Client: The target is a polymerase nucleotidyl transferase domain-containing protein from the Terrabacteria group, and the site is a helical stretch with nearby loops.

Its sequence is: MIKGSIMKLKQLLFKKRKEILRIAAKHGAYNIRIFGSVARGEDNENSDIDFLIDYDLSKTSSWFPMGLIVELETLLKHKVDIATDDSLHEFIRDKILEEAIKL

The starting antibody Fv is: VH: QVQLVQSGAEVKKPGASVKVSCKASGYNFSTYFYEWVRQAPRQGLEWMGEIFPFAGSTRLNQKFKDRVTMTRDTSTSTVYMELSSLRSEDTAVYYCARELDLTDPEYWGQGTLVTVSS VL: DIVMTQTPLSLSVTPGQPASISCRSSQSLELDEGFYSLYWYLHKPGQPPQLLIYEVSNRASGVPDRFSGSGSGTDFTLKISRVEAEDVGVYYCMQQYEDPPTFGGGTKVEIK

This is the structural model for those sequences.
Amino acid sequence: MIKGSIMKLKQLLFKKRKEILRIAAKHGAYNIRIFGSVARGEDNENSDIDFLIDYDLSKTSSWFPMGLIVELETLLKHKVDIATDDSLHEFIRDKILEEAIKL
Amino acid sequence: QVQLVQSGAEVKKPGASVKVSCKASGYNFSTYFYEWVRQAPRQGLEWMGEIFPFAGSTRLNQKFKDRVTMTRDTSTSTVYMELSSLRSEDTAVYYCARELDLTDPEYWGQGTLVTVSS
Amino acid sequence: DIVMTQTPLSLSVTPGQPASISCRSSQSLELDEGFYSLYWYLHKPGQPPQLLIYEVSNRASGVPDRFSGSGSGTDFTLKISRVEAEDVGVYYCMQQYEDPPTFGGGTKVEIK
């Protein structure tokens, strides 16, 4: 069994940076950042990918952010969660913003 | 169907500026990256930078960053590259390109010849 | 900047014969185990550059299967199994491992 040849998710995200940003823009999202275990380098092959975003409401659909999530999951082959600066709980917000890495 | 149409050839004197346009036809202009690449006579290709029109953000080759500006106009689906303080070695064909998407073919403009002569 | 060195500088090939172009980078282009940020372009006379191969070995859309790429580390090769008249032009390798993206000096392929 071949184990341990798994690309770290941070490296995958930067390799696919332009595709991720293009998909996000199509759905009205910008200022795409990553946080959580992937940003801290603590991820494994089953880790969720946590994105922190801004968005332009005039460019989103009524299914936002589900359409974005589905396309990103298709691209990345991992579960994706979407958060906004305003959706973060006050107590953890500063920690997440401090650890966030801009794509 | 995507087409990139660039502005016409220019003749400039040393010290002047030139602004080359690249108009994209087709949908989704703002959601793709656009690259600028040049080729001087009998020289290889040289990457100058890129722009992402949705955000207006750029990545510039540091060789040119003090002299090059990349902008866009989303209402006309056009990206621009402006090179200032022109020198004779800036004589080249300047290409815009929509960067490779693994699912879509890469698209290139027809090229714009800029001649810098004293 | 990463220096990309191509050999030979030019090739004169009899139609139907194979051609091989080498590209060497000044540092490894490995993004992840087995994945490299190495691309091949063809610049035909009177046309803009055209992507042939992405990420070492993947043919771009519409590129004939007589074009193939291989390599790893710092050493990469483009092969044309049977050169045809429409293959004339200058071939460039290019890296996107780090900024700025850089091209090799080019290999001119012509028919003899």
């Amino acid at each position: 069994m071949i184990k341990g040849s798994i690309m770290k998710l941070k490296q995958l995200l930067f390799k696919k940076r332009k595709e991720i940003l293009r998909i996000a823009a199509k759905h009205g999202a910008y200022n795409i950042r990553i946080f959580g275990s992937v940003a801290r380098g603590e991820d494994n092959e089953n880790s969720d990918i946590d994105f922190l975003i801004d968005y332009d409401l005039s460019k989103t659909s009524s299914w936002f952010p589900m359409g974005l999530i589905v396309e990103l999951e298709t691209l990345l082959k991992h579960k994706v969660d979407i958060a906004t600066d305003d959706s973060l709980h006050e107590f953890i917000r500063d920690k997440i913003l401090e650890e966030a890495i801009k794509l | 169907q995507v087409q990139l149409v660039q502005s016409g050839a220019e003749v400039k004197k040393p010290g002047a500026s030139v602004k080359v346009s690249c108009k994209a036809s087709g949908y989704n202009f703002s959601t793709y990256f656009y690259e600028w690449v040049r080729q001087a006579p009998r020289q290889g290709l040289e990457w100058m930078g890129e722009i992402f029109p949705f955000a207006g953000s750029t990545r510039l080759n540091q060789k040119f960053k003090d002299r090059v500006t990349m902008t866009r106009d989303t209402s006309t689906s056009t990206v621009y590259m402006e090179l200032s303080s022109l020198r004779s070695e800036d004589t080249a064909v300047y290409y815009c390109a929509r960067e490779l998407d693994l699912t879509d073919p890469e698209y290139w403009g027809q090229g714009t010849l800029v001649t810098v002569s004293s | 900047d990463i220096v990309m060195t191509q050999t030979p500088l030019s090739l004169s090939v009899t139609p139907g014969q194979p051609a091989s172009i080498s590209c060497r980078s000044s540092q490894s282009l490995e993004l992840d185990e087995g994945f490299y940020s190495l691309y091949w372009y063809l610049h035909k006379p009177g046309q803009p550059p055209q992507l042939l191969i992405y990420e070492v070995s993947n043919r771009a859309s519409g590129v004939p299967d007589r074009f193939s790429g291989s390599g790893s580390g710092t050493d990469f090769t483009l092969k044309i199994s049977r050169v045809e008249a429409e293959d004339v032009g200058v071939y460039y390798c290019m890296q996107q491992y780090e900024d700025p993206p850089t091209f090799g000096g080019g290999t001119k392929v012509e028919i003899k």

Consultant: All structures and binding effects here are computed predictions, not experimental findings. Numbering runs sequentially along each chain. The starting design, our first reference, cannot be placed reliably on the target, so its contacts are unknown.

Client: What does light-chain Glu98Asp do?

Consultant: Predicted binding is essentially unchanged, and the reference stays. The shorter side chain keeps its charge, and placement remains uncertain.

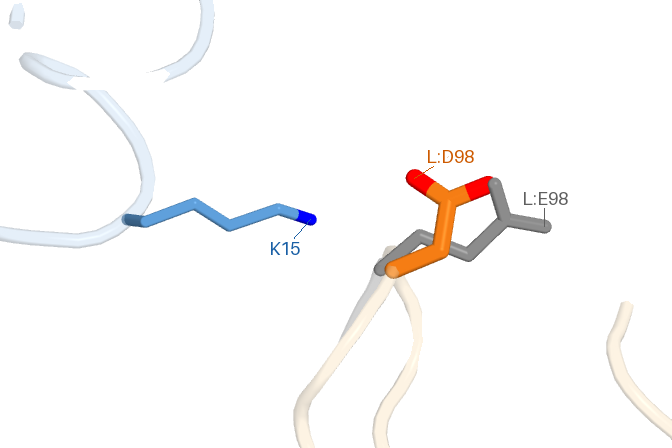
Light-chain Glu98Asp is overlaid near target Lys15, with the old side chain gray, the new one orange and target residues blue. Only one of the repeated predictions is pictured each time, with dashes for its possible hydrogen bonds; the text counts only contacts that most of the models share.

Client: And heavy-chain Phe33Val, Glu50Arg and Glu99Lys?

Consultant: This variant is predicted to bind worse. It removes a ring and reverses two charges, but without a dependable structure, contacts cannot explain the result.

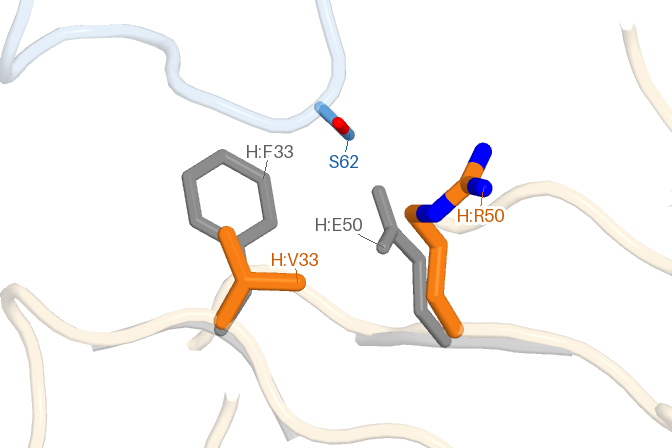
Heavy-chain Phe33Val and Glu50Arg are overlaid near target Ser62.

Client: What about heavy-chain Tyr32His, Phe33Gln and Glu99Ile?

Consultant: Predicted affinity falls, so the start remains the reference. Placement is again unreliable, leaving the cause open.

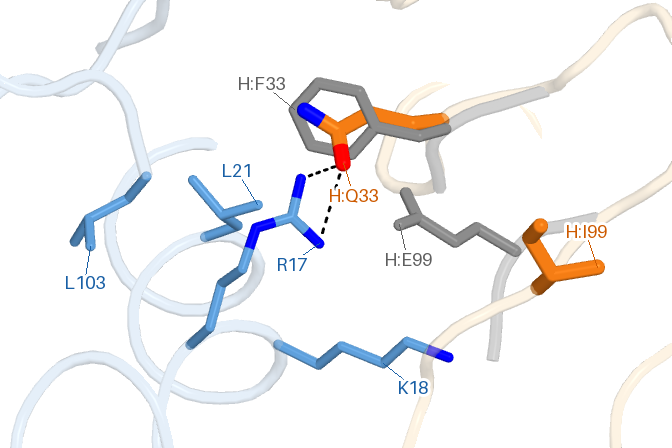
Heavy-chain Phe33Gln and Glu99Ile are overlaid near target Arg17, Lys18, Leu21 and Leu103.

Client: Suppose heavy-chain Arg59Trp and Leu100His accompany light-chain Glu98Asp.

Consultant: The modelled interface improves, and this becomes the reference, now with a credible placement. Heavy-chain Trp59 lies against target Arg17 and Leu21, light-chain Asp98 forms a salt bridge with target Lys15, and heavy-chain His100 has no consistent partner. Replacing a positive charge beside a basic patch may help. The light-chain mutation made no difference alone, but no single change can be credited.

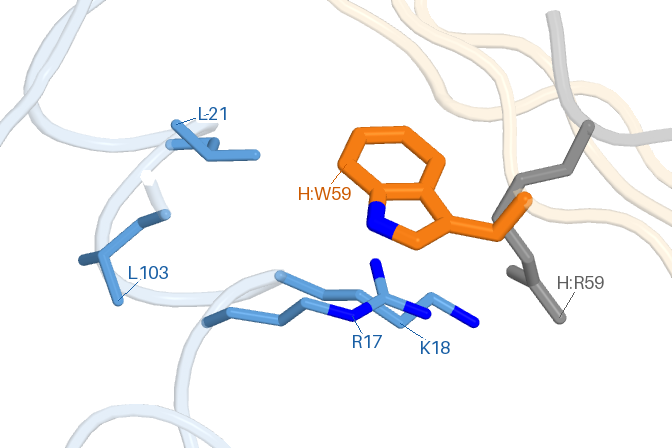
Heavy-chain Arg59Trp is shown with target Arg17, Lys18, Leu21 and Leu103.

Client: How do heavy-chain Phe33Asp, Trp59Asp and Glu99Lys fare? Besides those tryptophan contacts, Phe33 rests against target Lys18, Leu21 and Arg22, and Glu99 pairs with target Lys18 and Arg22.

Consultant: Predicted binding is far weaker, and reliable placement is lost. Removing two aromatic surfaces while putting lysine beside positive residues probably spoils both packing and charge matching.

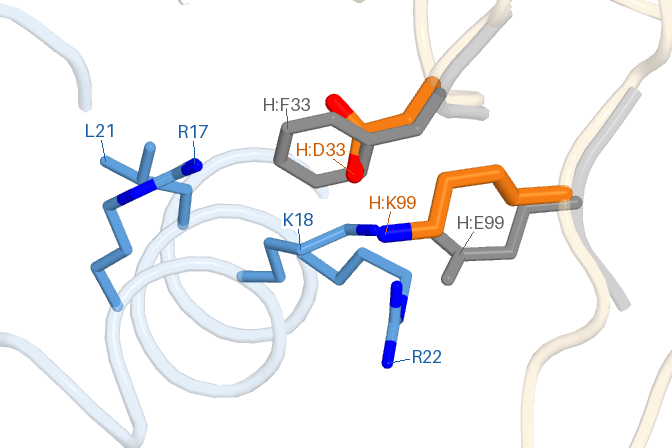
Heavy-chain Phe33Asp and Glu99Lys are overlaid on the reference near target Arg17, Lys18, Leu21 and Arg22.

Client: What of heavy-chain Ala55Gly, where alanine just grazes target Tyr30?

Consultant: Predicted affinity rises, and the mutation joins the reference. Glycine grazes the same residue, but heavy-chain Phe54 now reaches target Ala29, and heavy-chain Trp59 hydrogen-bonds to the backbone of target Leu103. Glycine's flexibility may let this loop, CDR-H2, settle closer.

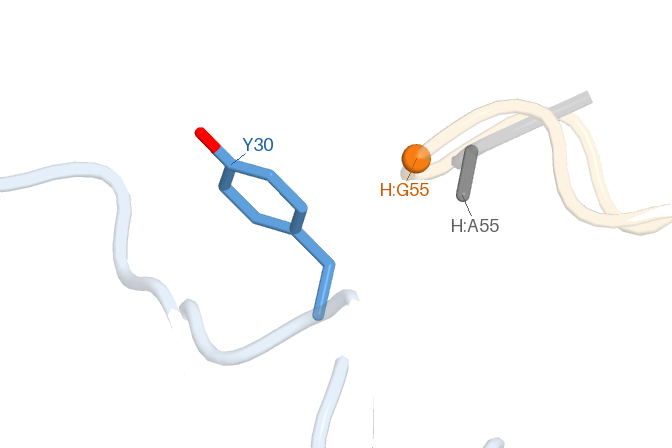
Heavy-chain Ala55Gly appears beside target Tyr30.

Client: Take heavy-chain Phe33Tyr and His100Tyr with light-chain Leu31Asp. The phenylalanine covers target Lys18, Leu21 and Arg22, the histidine brushes Arg22, and the leucine leans on Lys15.

Consultant: The modelled interface deteriorates sharply. Heavy-chain Tyr33 hydrogen-bonds to the backbone of target Lys18 but leaves Leu21. Neither of the other new residues holds a contact, and light-chain Gln96 loses its hydrogen bond to target Lys18. Lost nonpolar packing may outweigh the new bond.

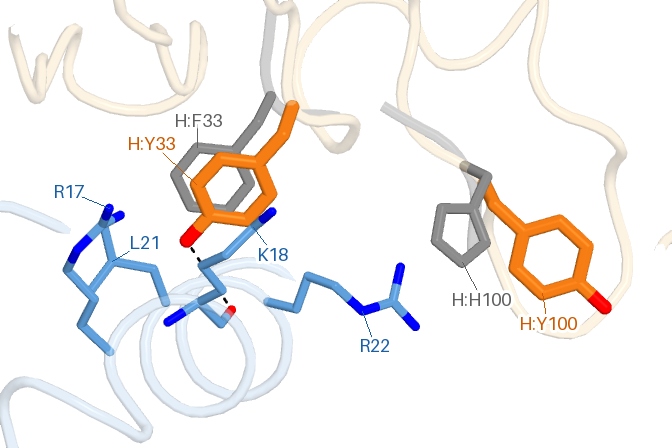
Heavy-chain Phe33Tyr and His100Tyr are shown with target Arg17, Lys18, Leu21 and Arg22.

Client: And heavy-chain Phe54Val, Trp59Arg and Asp104Glu? Phe54 spans target Ala25, Gly28, Ala29 and Tyr30, the tryptophan meets target Arg17, Leu21 and Leu103, and the aspartate has no regular partner.

Consultant: The variant is far inferior by the score. Valine retains only target Ala25, and arginine sits near the like charges of target Arg17 and Lys18. Heavy-chain Ser57 gains hydrogen bonds to target Arg17 and the Leu103 backbone, while light-chain Asp99 loses its salt bridge to Arg17. Reduced aromatic coverage is a plausible cause.

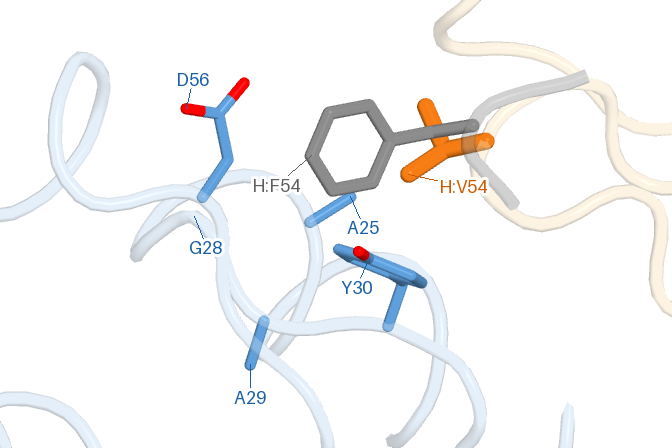
Heavy-chain Phe54Val is shown with target Ala25, Gly28, Ala29, Tyr30 and Asp56.

Client: What if heavy-chain Trp59Arg and Asp104Glu come with heavy-chain Glu106Asp? Of the old residues, only the tryptophan steadily touches the target.

Consultant: Predicted binding is stronger, and all three enter the reference. Neither new acid engages the target. Heavy-chain Ser57 gains the same hydrogen bonds, perhaps offsetting repulsion at Arg59, although heavy-chain Glu99 loses target Lys18 and light-chain Asp99 loses target Arg17. These contacts do not fully explain the gain. The comparison suggests Phe54Val hurt the previous variant, though Glu106Asp also differs.

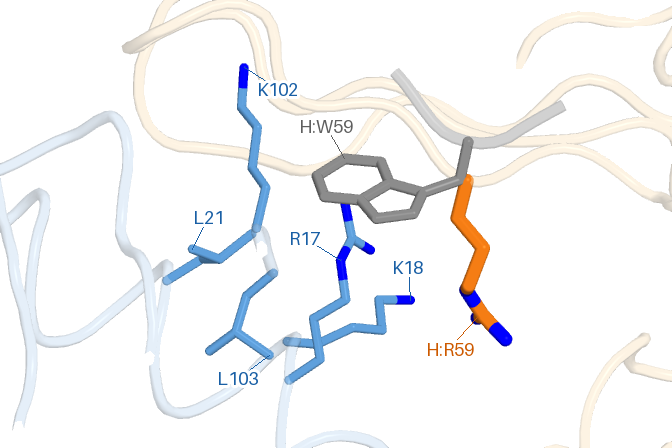
Heavy-chain Trp59Arg appears with target Arg17, Lys18, Leu21, Lys102 and Leu103.

Client: How about heavy-chain Ser57Thr, at the serine bonded to target Arg17 and Leu103?

Consultant: Predicted affinity falls steeply. Threonine loses those bonds and only skims the target, although heavy-chain Arg59 gains contact with target Arg17. The added methyl group probably keeps the hydroxyl from its bonding position.

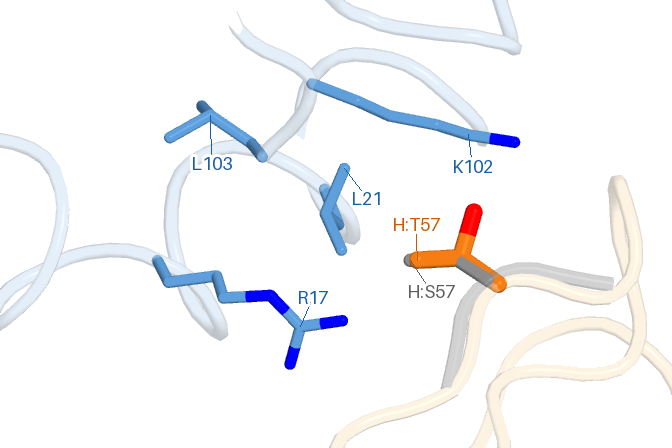
Heavy-chain Ser57Thr is shown with target Arg17, Leu21, Lys102 and Leu103.

Client: Consider heavy-chain Phe33Leu, Glu35Asp and Glu50Asp. The ring covers target Lys18, Leu21 and Arg22, both glutamates pair with Lys18, and Glu50 also pairs with target Arg17.

Consultant: This is predicted to bind much worse. Leucine keeps only target Lys18, heavy-chain Asp35 disengages, and Asp50 keeps only target Arg17. Heavy-chain Glu99 switches from target Arg22 to Lys18, and light-chain Asp98 loses its bridge to target Lys15. Charge is conserved, so reach and shape likely matter.

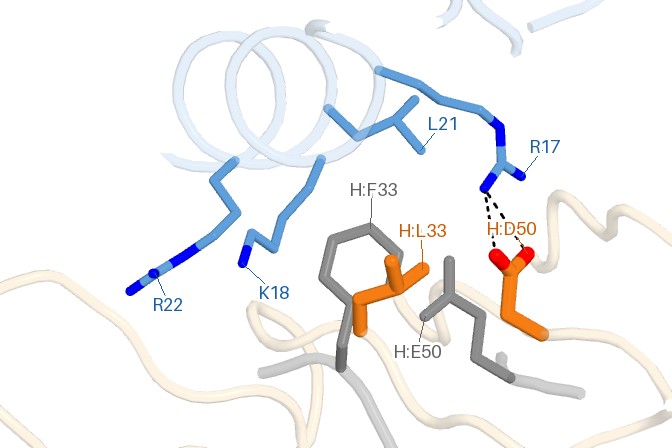
Heavy-chain Phe33Leu and Glu50Asp appear with target Arg17, Lys18, Leu21 and Arg22.

Client: What happens with heavy-chain Phe33Gln plus light-chain Glu33Trp and Asp98Glu? The ring has those same contacts, the glutamate has no stable partner, and the aspartate pairs with target Lys15.

Consultant: Predicted binding is much weaker, with no trustworthy placement. Losing the ring against the helix may contribute, but its effect is not isolated.

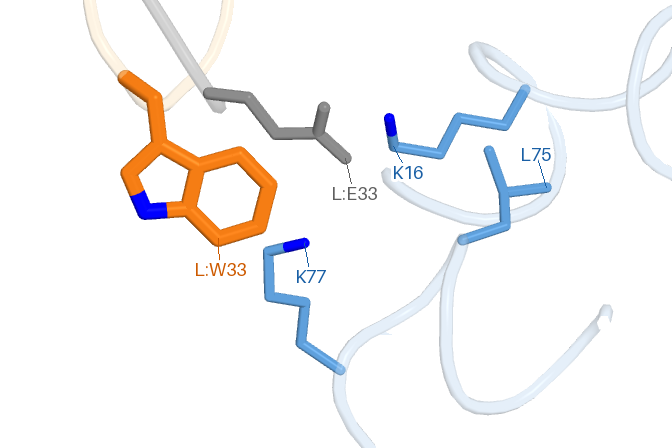
Light-chain Glu33Trp is overlaid on the reference near target Lys16, Leu75 and Lys77.

Client: And heavy-chain Phe54Thr and Ser57Glu with light-chain Asp32Ile? The phenylalanine's patch now includes target Lys59, the serine holds its hydrogen bonds, and the aspartate brushes target Leu12.

Consultant: By the score it is far inferior, and its position becomes uncertain. A smaller residue at heavy-chain 54 and a larger one at 57 plausibly undo CDR-H2's fit.

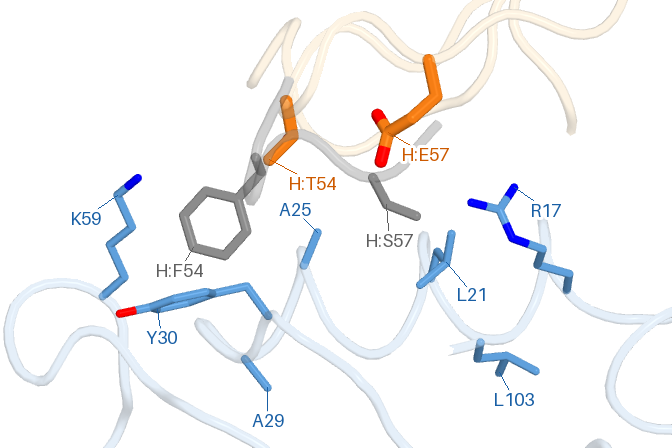
Heavy-chain Phe54Thr and Ser57Glu are overlaid on the reference near target Arg17, Ala25, Tyr30 and Leu103.

Client: What about heavy-chain Thr58Ile with light-chain Asp32Tyr and Tyr97Leu? The threonine and aspartate lightly touch target Arg17 and Leu12 respectively, while Tyr97 lies against target Lys15 and bonds to it through its own backbone.

Consultant: The modelled interface deteriorates greatly. Isoleucine still grazes target Arg17, and the new tyrosine finds no lasting contact. Leucine preserves the backbone bond but not the packing, and heavy-chain Phe54 loses target Lys59. Less cover over these lysines may explain the decline.

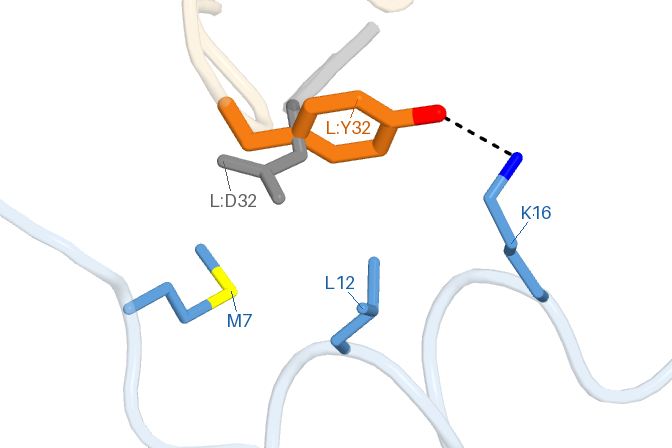
Light-chain Asp32Tyr is shown with target Met7, Leu12 and Lys16.

Client: How do heavy-chain Phe54Trp, Ser57Ile and Arg59Tyr compare? The ring covers the patch around target Ala25, the serine bonds to Arg17 and Leu103, and the arginine sits near Arg17 and Lys18.

Consultant: Predicted affinity falls a long way. Tryptophan and tyrosine both make broad contact, bonding to the backbones of target Ala29 and Leu103 respectively, and light-chain Asp99 regains target Arg17. However, isoleucine trades serine's bonds for contact with target Leu21, and heavy-chain Glu50 loses its bridge to target Arg17. Those polar losses may outweigh the added packing.

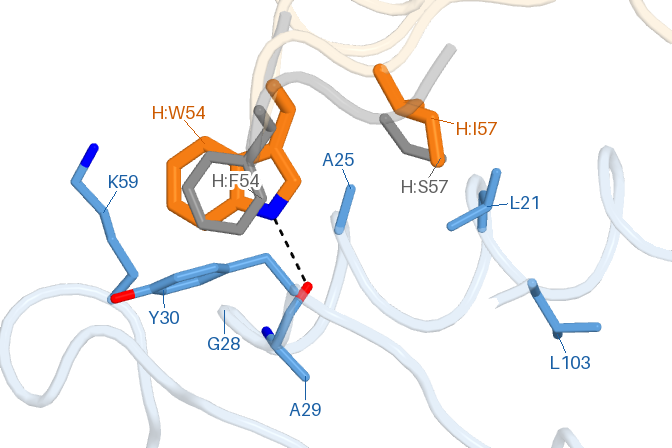
Heavy-chain Phe54Trp and Ser57Ile appear with target Leu21, Ala25, Ala29, Tyr30 and Leu103.

Client: Which design is best overall?

Consultant: The reference carrying heavy-chain Ala55Gly, Leu100His, Asp104Glu and Glu106Asp with light-chain Glu98Asp, with heavy-chain 59 back to arginine. It is predicted to bind far better than the start, with moderate confidence in its interface.

Its sequence is: VH: QVQLVQSGAEVKKPGASVKVSCKASGYNFSTYFYEWVRQAPRQGLEWMGEIFPFGGSTRLNQKFKDRVTMTRDTSTSTVYMELSSLRSEDTAVYYCAREHDLTEPDYWGQGTLVTVSS VL: DIVMTQTPLSLSVTPGQPASISCRSSQSLELDEGFYSLYWYLHKPGQPPQLLIYEVSNRASGVPDRFSGSGSGTDFTLKISRVEAEDVGVYYCMQQYDDPPTFGGGTKVEIK

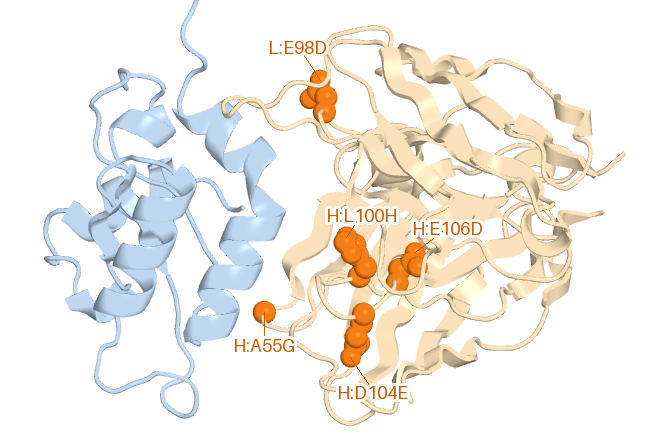
The final complex shows the target in pale blue, the binder in pale orange and side chains differing from the start as orange spheres.

Client: What does this target want from a binder?

Consultant: The predictions favor acids facing its basic helix: heavy-chain Glu35, Glu50 and Glu99 around target Arg17, Lys18 and Arg22, and light-chain Asp98 at target Lys15. They favor phenylalanines at heavy-chain 33, 52 and 54 over the helix and adjoining loop, with light-chain Leu31 and Tyr97 against target Lys15. Much of that rests on modelled contacts and combined mutations; the cleanest evidence supports small residues, Gly55 and Ser57, in the heavy chain. The predictions discourage enlarging that serine, shrinking the contacting rings, and shortening or reversing the heavy-chain acids that face the helix.